Mutating a minibinder against Ectocarpus enhancer of rudimentary homolog

A tyrosine that offered both its ring and its backbone to a partner marked the binding site on enhancer of rudimentary homolog from Ectocarpus. It lay on a face built mostly of strands, with hydrophobic residues flanked by charged ones.

Target sequence: MGYHTILLVQRDSVNSRMYYDLPSTSQAMERVVKMYEARLKEVNPRQVHITYDITDLYGFIDELGDLSALVANTDTGMYTPHGKAWIKEYLFKYFQQQAET

Starting minibinder, 76 residues: MSEEEEELEEFRREVRILMLALAEALRRGRGNGRGSEPARALWKTLQALREANPQYAELTEFDLDAIEREFLRAMQ

Computed backbone of the complex, before any changes:
């Protein structure tokens, strides 16, 4: 179940802001995961399989200058802004579900 | 940090995020027939936030008049 979600990311500098317009919240959170995995591939280009603990992903999120998820509320026609803490909690549940499969 | 200072910092962060999202949505919507829908929802969100916090409206570091002019022009 997902709502249209805008993901705003600022990596290393104030001029490195990225805007992602995604059809669901789950796709927005998958984008955060893919960003981290892409960074891991850049740092370890010889490693065929990327593995990491969720606390490593939290560290990546904490190092971002900004990370916000704007989740559409169709009842009001507005967005609900969420920060890093909410995103980490979402990702924890996301990985729990994957481990169960 | 006092409770009032925490509220002000949260307000500033939310305004900044919404303004940045709105500016980008407007930029992307110029060539797209459906690009105005996120901008309208973001604008509505920003206005609701400002109306809910009139005590902080004059303390923002952002040029809200400029973004408002850009939004109104884009929606007409």
């Amino acid at each position: 179940m997902g709502y249209h979600t805008i993901l705003l990311v600022q990596r290393d500098s104030v001029n490195s802001r990225m805007y992602y317009d995604l059809p669901s919240t789950s796709q927005a959170m998958e984008r955060v995961v893919k960003m981290y995995e892409a960074r891991l591939k850049e740092v370890n280009p010889r490693q065929v399989h990327i593995t990491y603990d969720i606390t490593d992903l939290y560290g990546f999120i904490d190092e971002l200058g900004d990370l916000s998820a704007l989740v559409a509320n169709t009842d009001t026609g507005m967005y609900t802004p969420h920060g890093k803490a909410w995103i980490k909690e979402y990702l924890f549940k996301y990985f729990q579900q994957q481990a169960e499969t | 940090m006092s409770e009032e200072e925490e509220e002000l910092e949260e307000f500033r962060r939310e305004v900044r995020i919404l303004m940045l999202a709105l500016a980008e949505a407007l930029r992307r919507g110029r060539g797209n027939g459906r690009g105005s829908e996120p901008a309208r929802a973001l604008w509505k969100t920003l206005q609701a936030l400002r109306e809910a916090n009139p005590q902080y409206a004059e303390l923002t570091e952002f040029d809200l008049d400029a973004i408002e002019r850009e939004f109104l022009r884009a929606m007409q």

That tyrosine, target Y79, met the binder's second helix, as did target M78. The first helix lay across target L8, L70 and P81 and reached target R17, Y19 and D66. Every structure and effect reported here came from computational prediction, and none was measured. Mutations were made in the working design, meaning the best binder so far. Residues belong to the binder unless assigned to the target.

Design 1. A21G+R28P+P38I changed both contact helices. In helix 1, A21 had rested on target L8, while R28 lay against target Y19 and hydrogen-bonded to its backbone. P38 in helix 2 had only grazed the target. Adding these mutations was predicted to make little difference to binding. I38 packed against target H4, I6 and Y79, but G21 made scant contact and P28 nothing lasting, so gains and losses may have cancelled.

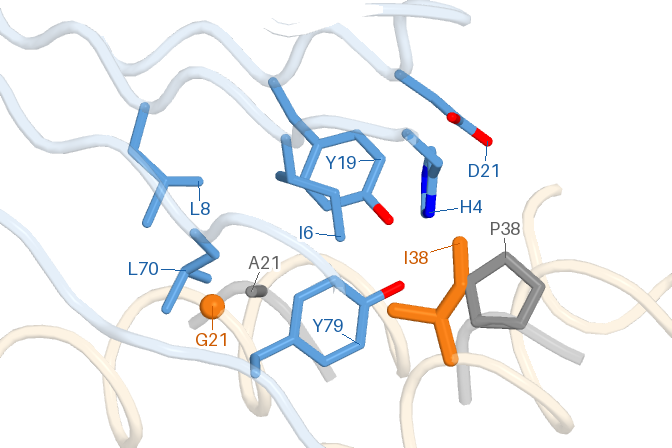
P38I and A21G near target H4, I6, L8 and Y79, with old side chains gray, new ones orange and target residues blue. In every panel, a dashed line is a polar contact in that particular model; the description keeps to bonds found in a majority of the models.

Design 2. L20F+A21R replaced helix 1 neighbors that had touched target R17 and L8, respectively. Bearing these substitutions, the binder was expected to bind far less strongly. It could not be placed reliably on the target. A long, charged arginine probably fitted poorly against target L8, although the phenylalanine may have contributed.

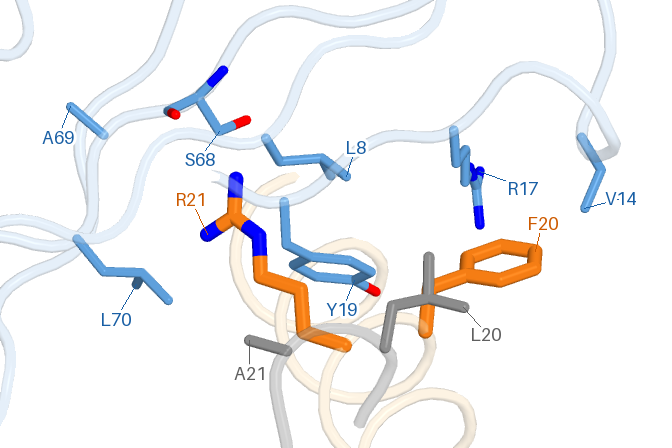
A21R and L20F with target L8, R17, Y19 and L70.

Design 3. I17V+L42W altered I17 in helix 1, which had sat against target L8, S68 and L70, and L42 in helix 2, which had met target I6 and Y79. Against the working design, this variant lost heavily on predicted affinity. No dependable complex emerged. Valine may have left a gap, or tryptophan may have crowded a space suited to leucine.

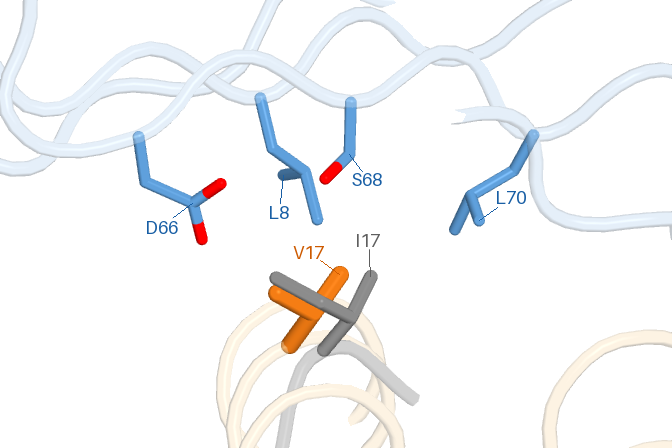
I17V with target L8, S68 and L70.

Design 4. R16H+E24F+P38S replaced R16, which had formed a salt bridge with target D66 close to the like charge of target R17; E24, which had leaned on target Y19; and the lightly engaged P38. These mutations left modelled binding about as it was. F24 packed against target L8 and Y19, and S38 hydrogen-bonded to target D21 and Y79. Losing the salt bridge and R28's bond to the target backbone perhaps offset those gains.

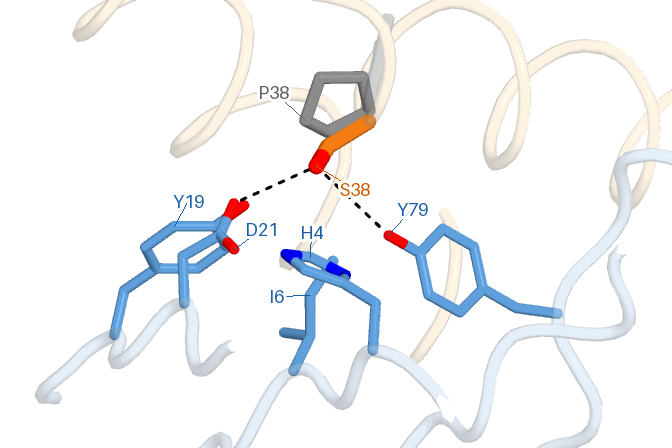
P38S with target Y19, D21 and Y79.

Design 5. A25L enlarged a helix 1 alanine that had just brushed target Y19. Adding it was predicted to make binding weaker. L25 only skimmed target I6, though R28 gained a salt bridge with target D21. The leucine apparently found no useful packing, but the contacts did not clearly explain the loss.

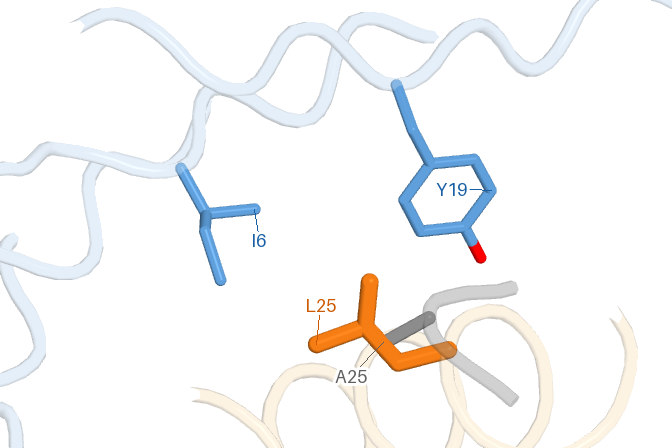
A25L with target I6 and Y19.

Design 6. I17V+A21Y shortened the isoleucine lying on target L8, S68 and L70 and enlarged the alanine beside target L8. Bearing this pair, the binder was computed to bind much less strongly. Its position on the target became uncertain. Tyrosine was plausibly too large to fit between helix and strands, but I17V, shared with design 3 and never tried alone, was also suspect.

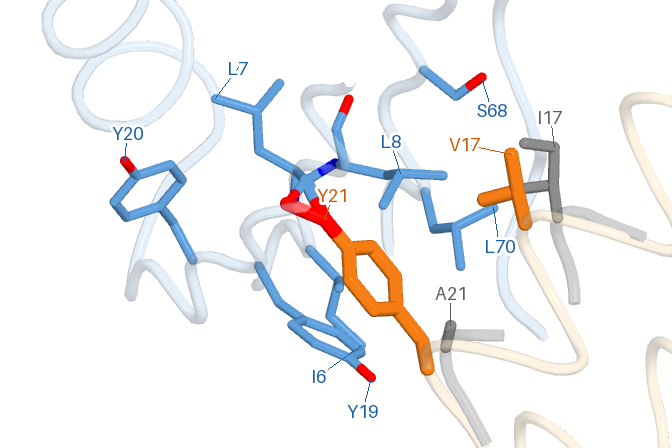
A21Y and I17V with target I6, L8, Y19 and L70.

Design 7. A21L+A48R replaced two alanines, one in helix 1 against target L8 and one in helix 2 against target M78. Compared with the working design, the variant fell far behind on predicted affinity. There was no trustworthy binding arrangement to inspect. Either position may have lacked room for a longer side chain, even where leucine matched the hydrophobic surroundings.

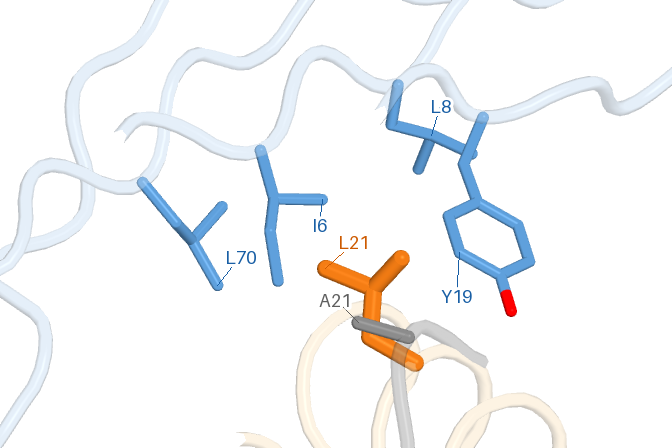
A21L with target I6, L8, Y19 and L70.

Design 8. L20Q put a polar amide in place of the helix 1 leucine that had rested against target R17. This mutation left predicted binding essentially unchanged. Q20 made only glancing contact with target R17 and D66, which suggested that the leucine's packing had contributed little.

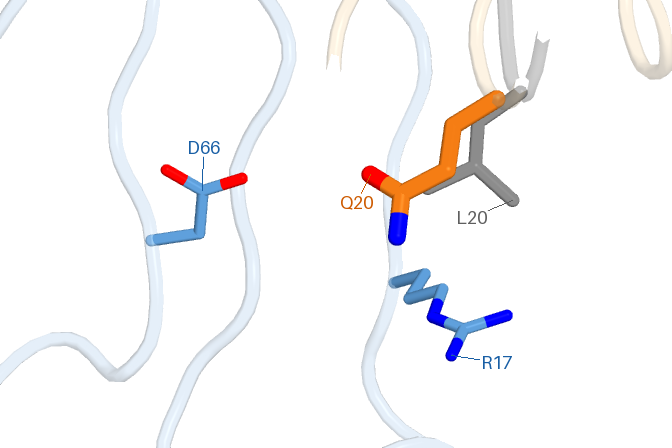
L20Q with target R17 and D66.

Design 9. G33P+A41G+T45S fell within helix 2. G33 had made no lasting contact, A41 had touched target Y79, and T45 had packed against target M78 while hydrogen-bonding to the backbone of target Y79. Adding all three was expected to leave binding much the same. S45 kept the hydrogen bond, G41 made only faint contact and P33 stayed unengaged. I17 gained packing with target P81, and A21 with target L70, possibly balancing what helix 2 gave up.

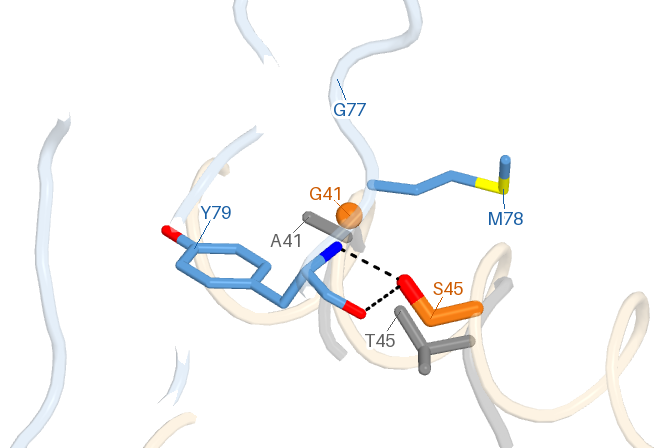
A41G and T45S with target G77, M78 and Y79.

Design 10. A21L+A25G+T45I changed the alanine on target L8, the alanine near target Y19 and the threonine bonded to the backbone of target Y79. With these substitutions, the binder was predicted to bind far less strongly. It had no well-defined placement. Isoleucine lacked threonine's hydrogen-bonding hydroxyl, glycine may have loosened helix 1, and leucine again added bulk at position 21. Any of these could have been responsible.

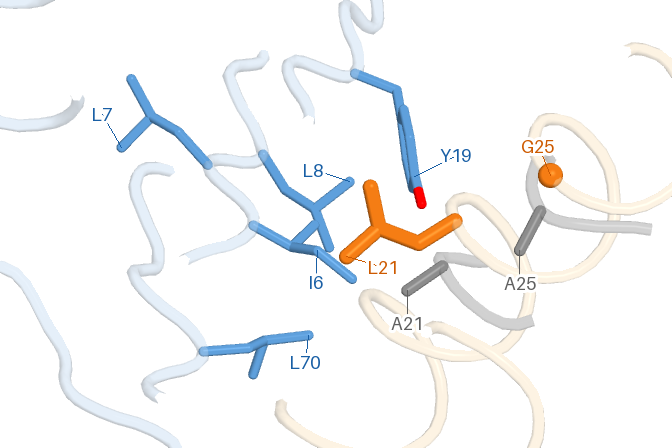
A21L and A25G, overlaid on the working design's pose, with target L8, Y19 and L70.

Design 11. A48L lengthened the helix 2 alanine that had touched target M78. Against the working design, it lost by a wide margin on computed affinity. L48 still met target M78, and A25 gained packing with target Y19, so the contacts offered no clear cause. A need for a small residue here would fit both this result and design 7.

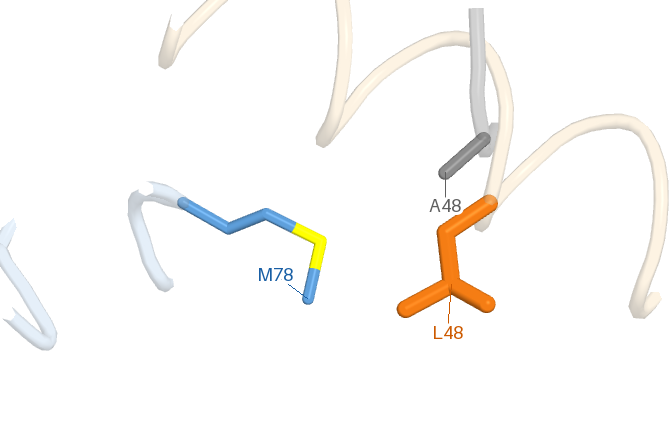
A48L with target M78.

Design 12. T45S removed a methyl group from the threonine that had met target M78 and the backbone of target Y79. This mutation strengthened predicted binding and gave the new working design. S45 kept the backbone hydrogen bond and packed against both target residues. I17 and L18 gained contact with target P81, and A21 with target L70, while R28 lost its bond to the backbone of target Y19. Serine may have let the helices settle more snugly, a benefit perhaps masked by the other mutations in design 9.

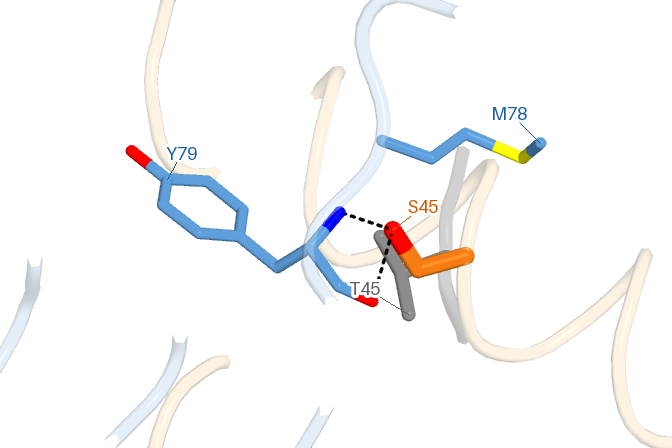
T45S with target M78 and Y79.

Design 13. G35Q+P38I+A41G changed helix 2, where G35 had made no consistent contact, P38 had grazed target Y19, D21 and Y79, and A41 had rested on target Y79. Adding them was predicted to make binding tighter, and all three were carried forward. Q35 lay against target Y19 and hydrogen-bonded to it and to target D21. I38 packed against target H4 and Y79, and R34 gained a salt bridge with target D21. These contacts probably outweighed the packing lost at G41 and A25, though no single mutation could be credited.

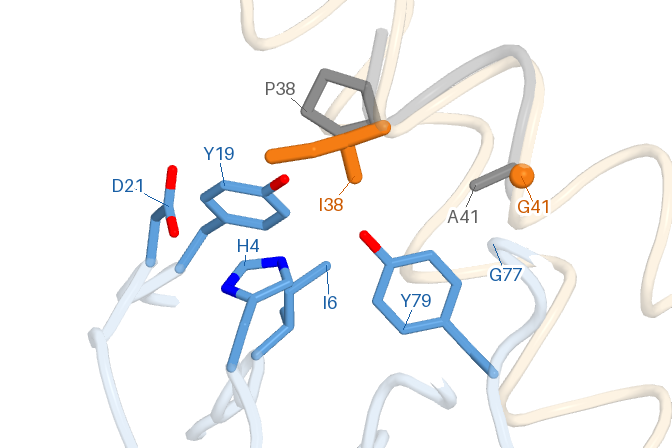
P38I and A41G with target H4, Y19, D21 and Y79.

Design 14. G41W placed a large ring where glycine had scarcely reached target G77, M78 and Y79. Bearing it, the binder was modelled to bind with about the same strength, so G41 stayed. W41 spread over those residues and target A72 and T74, and S45 picked up packing with target M78. The position seemed open enough to accept bulk without rewarding it.

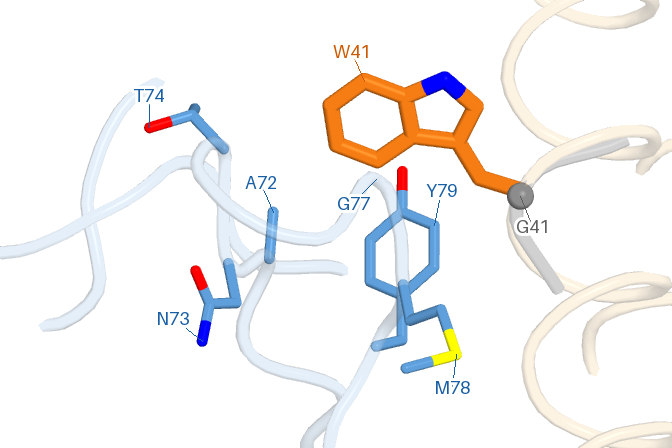
G41W with target A72, T74, G77, M78 and Y79.

Design 15. E14D+E68K shortened a helix 1 glutamate that had touched target P81 and reversed a helix 3 charge with no regular target contact. Against the working design, the variant won on predicted affinity and took its place. D14 still met target P81 and K68 remained unengaged, so the contacts did not explain the gain. A change in overall charge balance was one possibility, but neither mutation was tried alone.

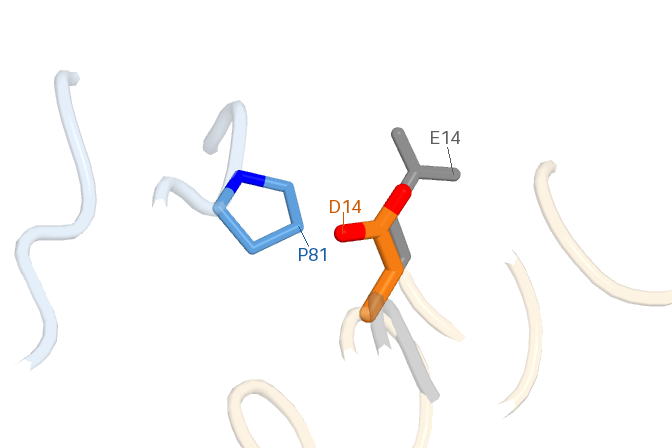
E14D with target P81.

Design 16. R13E+L18I+E24D altered helix 1, where R13 had brushed target G83, L18 had covered target L70 and P81, and E24 had leaned on target Y19. These mutations weakened computed binding and were dropped. I18 kept only target P81, E13 disengaged and D24 still met target Y19. L20 gained contacts with target L8 and Y19, but R28's packing and Q35's hydrogen bond with that tyrosine disappeared. Poorer coverage of target L70 and rearrangement around target Y19 were both plausible causes.

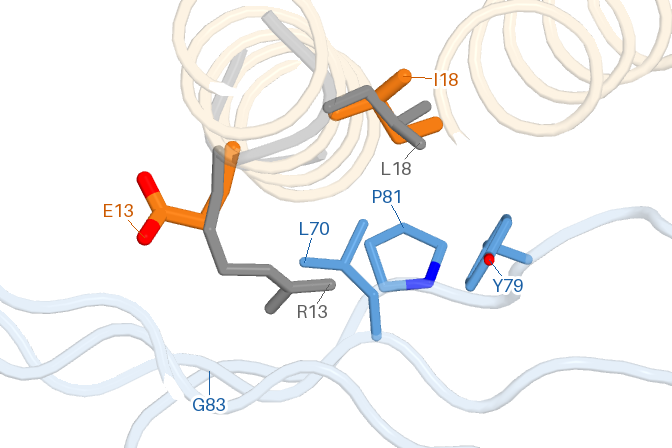
L18I and R13E with target L70, P81 and G83.

Design 17. N32S changed a loop residue that had made no sustained contact with the target. Adding it was expected to make binding no different, and N32 was retained. S32 was likewise unengaged, consistent with a mild polar exchange outside the interface.

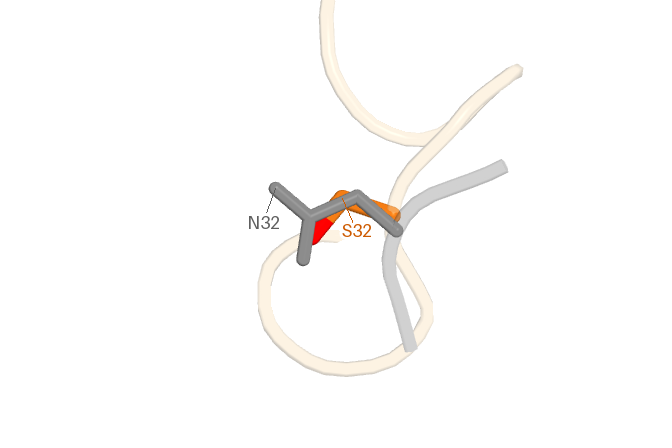
N32S, with no target residue near enough to be drawn.

The best overall was design 15, carrying E14D+G35Q+P38I+A41G+T45S+E68K. It was predicted to bind far better than the starting binder, with a confidently modelled interface.

Final sequence: MSEEEEELEEFRRDVRILMLALAEALRRGRGNGRQSEIARGLWKSLQALREANPQYAELTEFDLDAIKREFLRAMQ

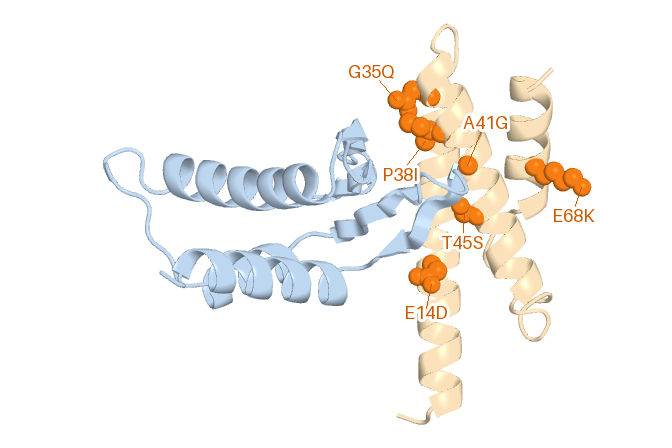
The whole final complex, with the target pale blue, the binder pale orange and side chains that differ from the start as orange spheres.

The predictions favored two helices fitted closely to the target's strands. In helix 1, hydrophobic I17 and L18 covered target L70 and P81, with the small A21 also against target L70. R16 paired with target D66, and E24 and R28 flanked target Y19. In helix 2, a small hydroxyl-bearing residue at position 45 bonded to the backbone of target Y79, and serine there was the only single mutation to improve predicted binding. Aliphatic I38 and L42 packed against the same tyrosine, while R34 and Q35 supplied a positive charge and hydrogen bonds to the patch formed by target H4, Y19 and D21.

The predictions argued chiefly against bulk where alanines approached the target. Leucine was unfavorable at position 25 and strongly so at 48. Every design that enlarged position 21 or shortened I17 fared far worse, though always alongside other mutations. Position 20 tolerated glutamine and position 41 tryptophan, but extra contact alone did not ensure tighter predicted binding.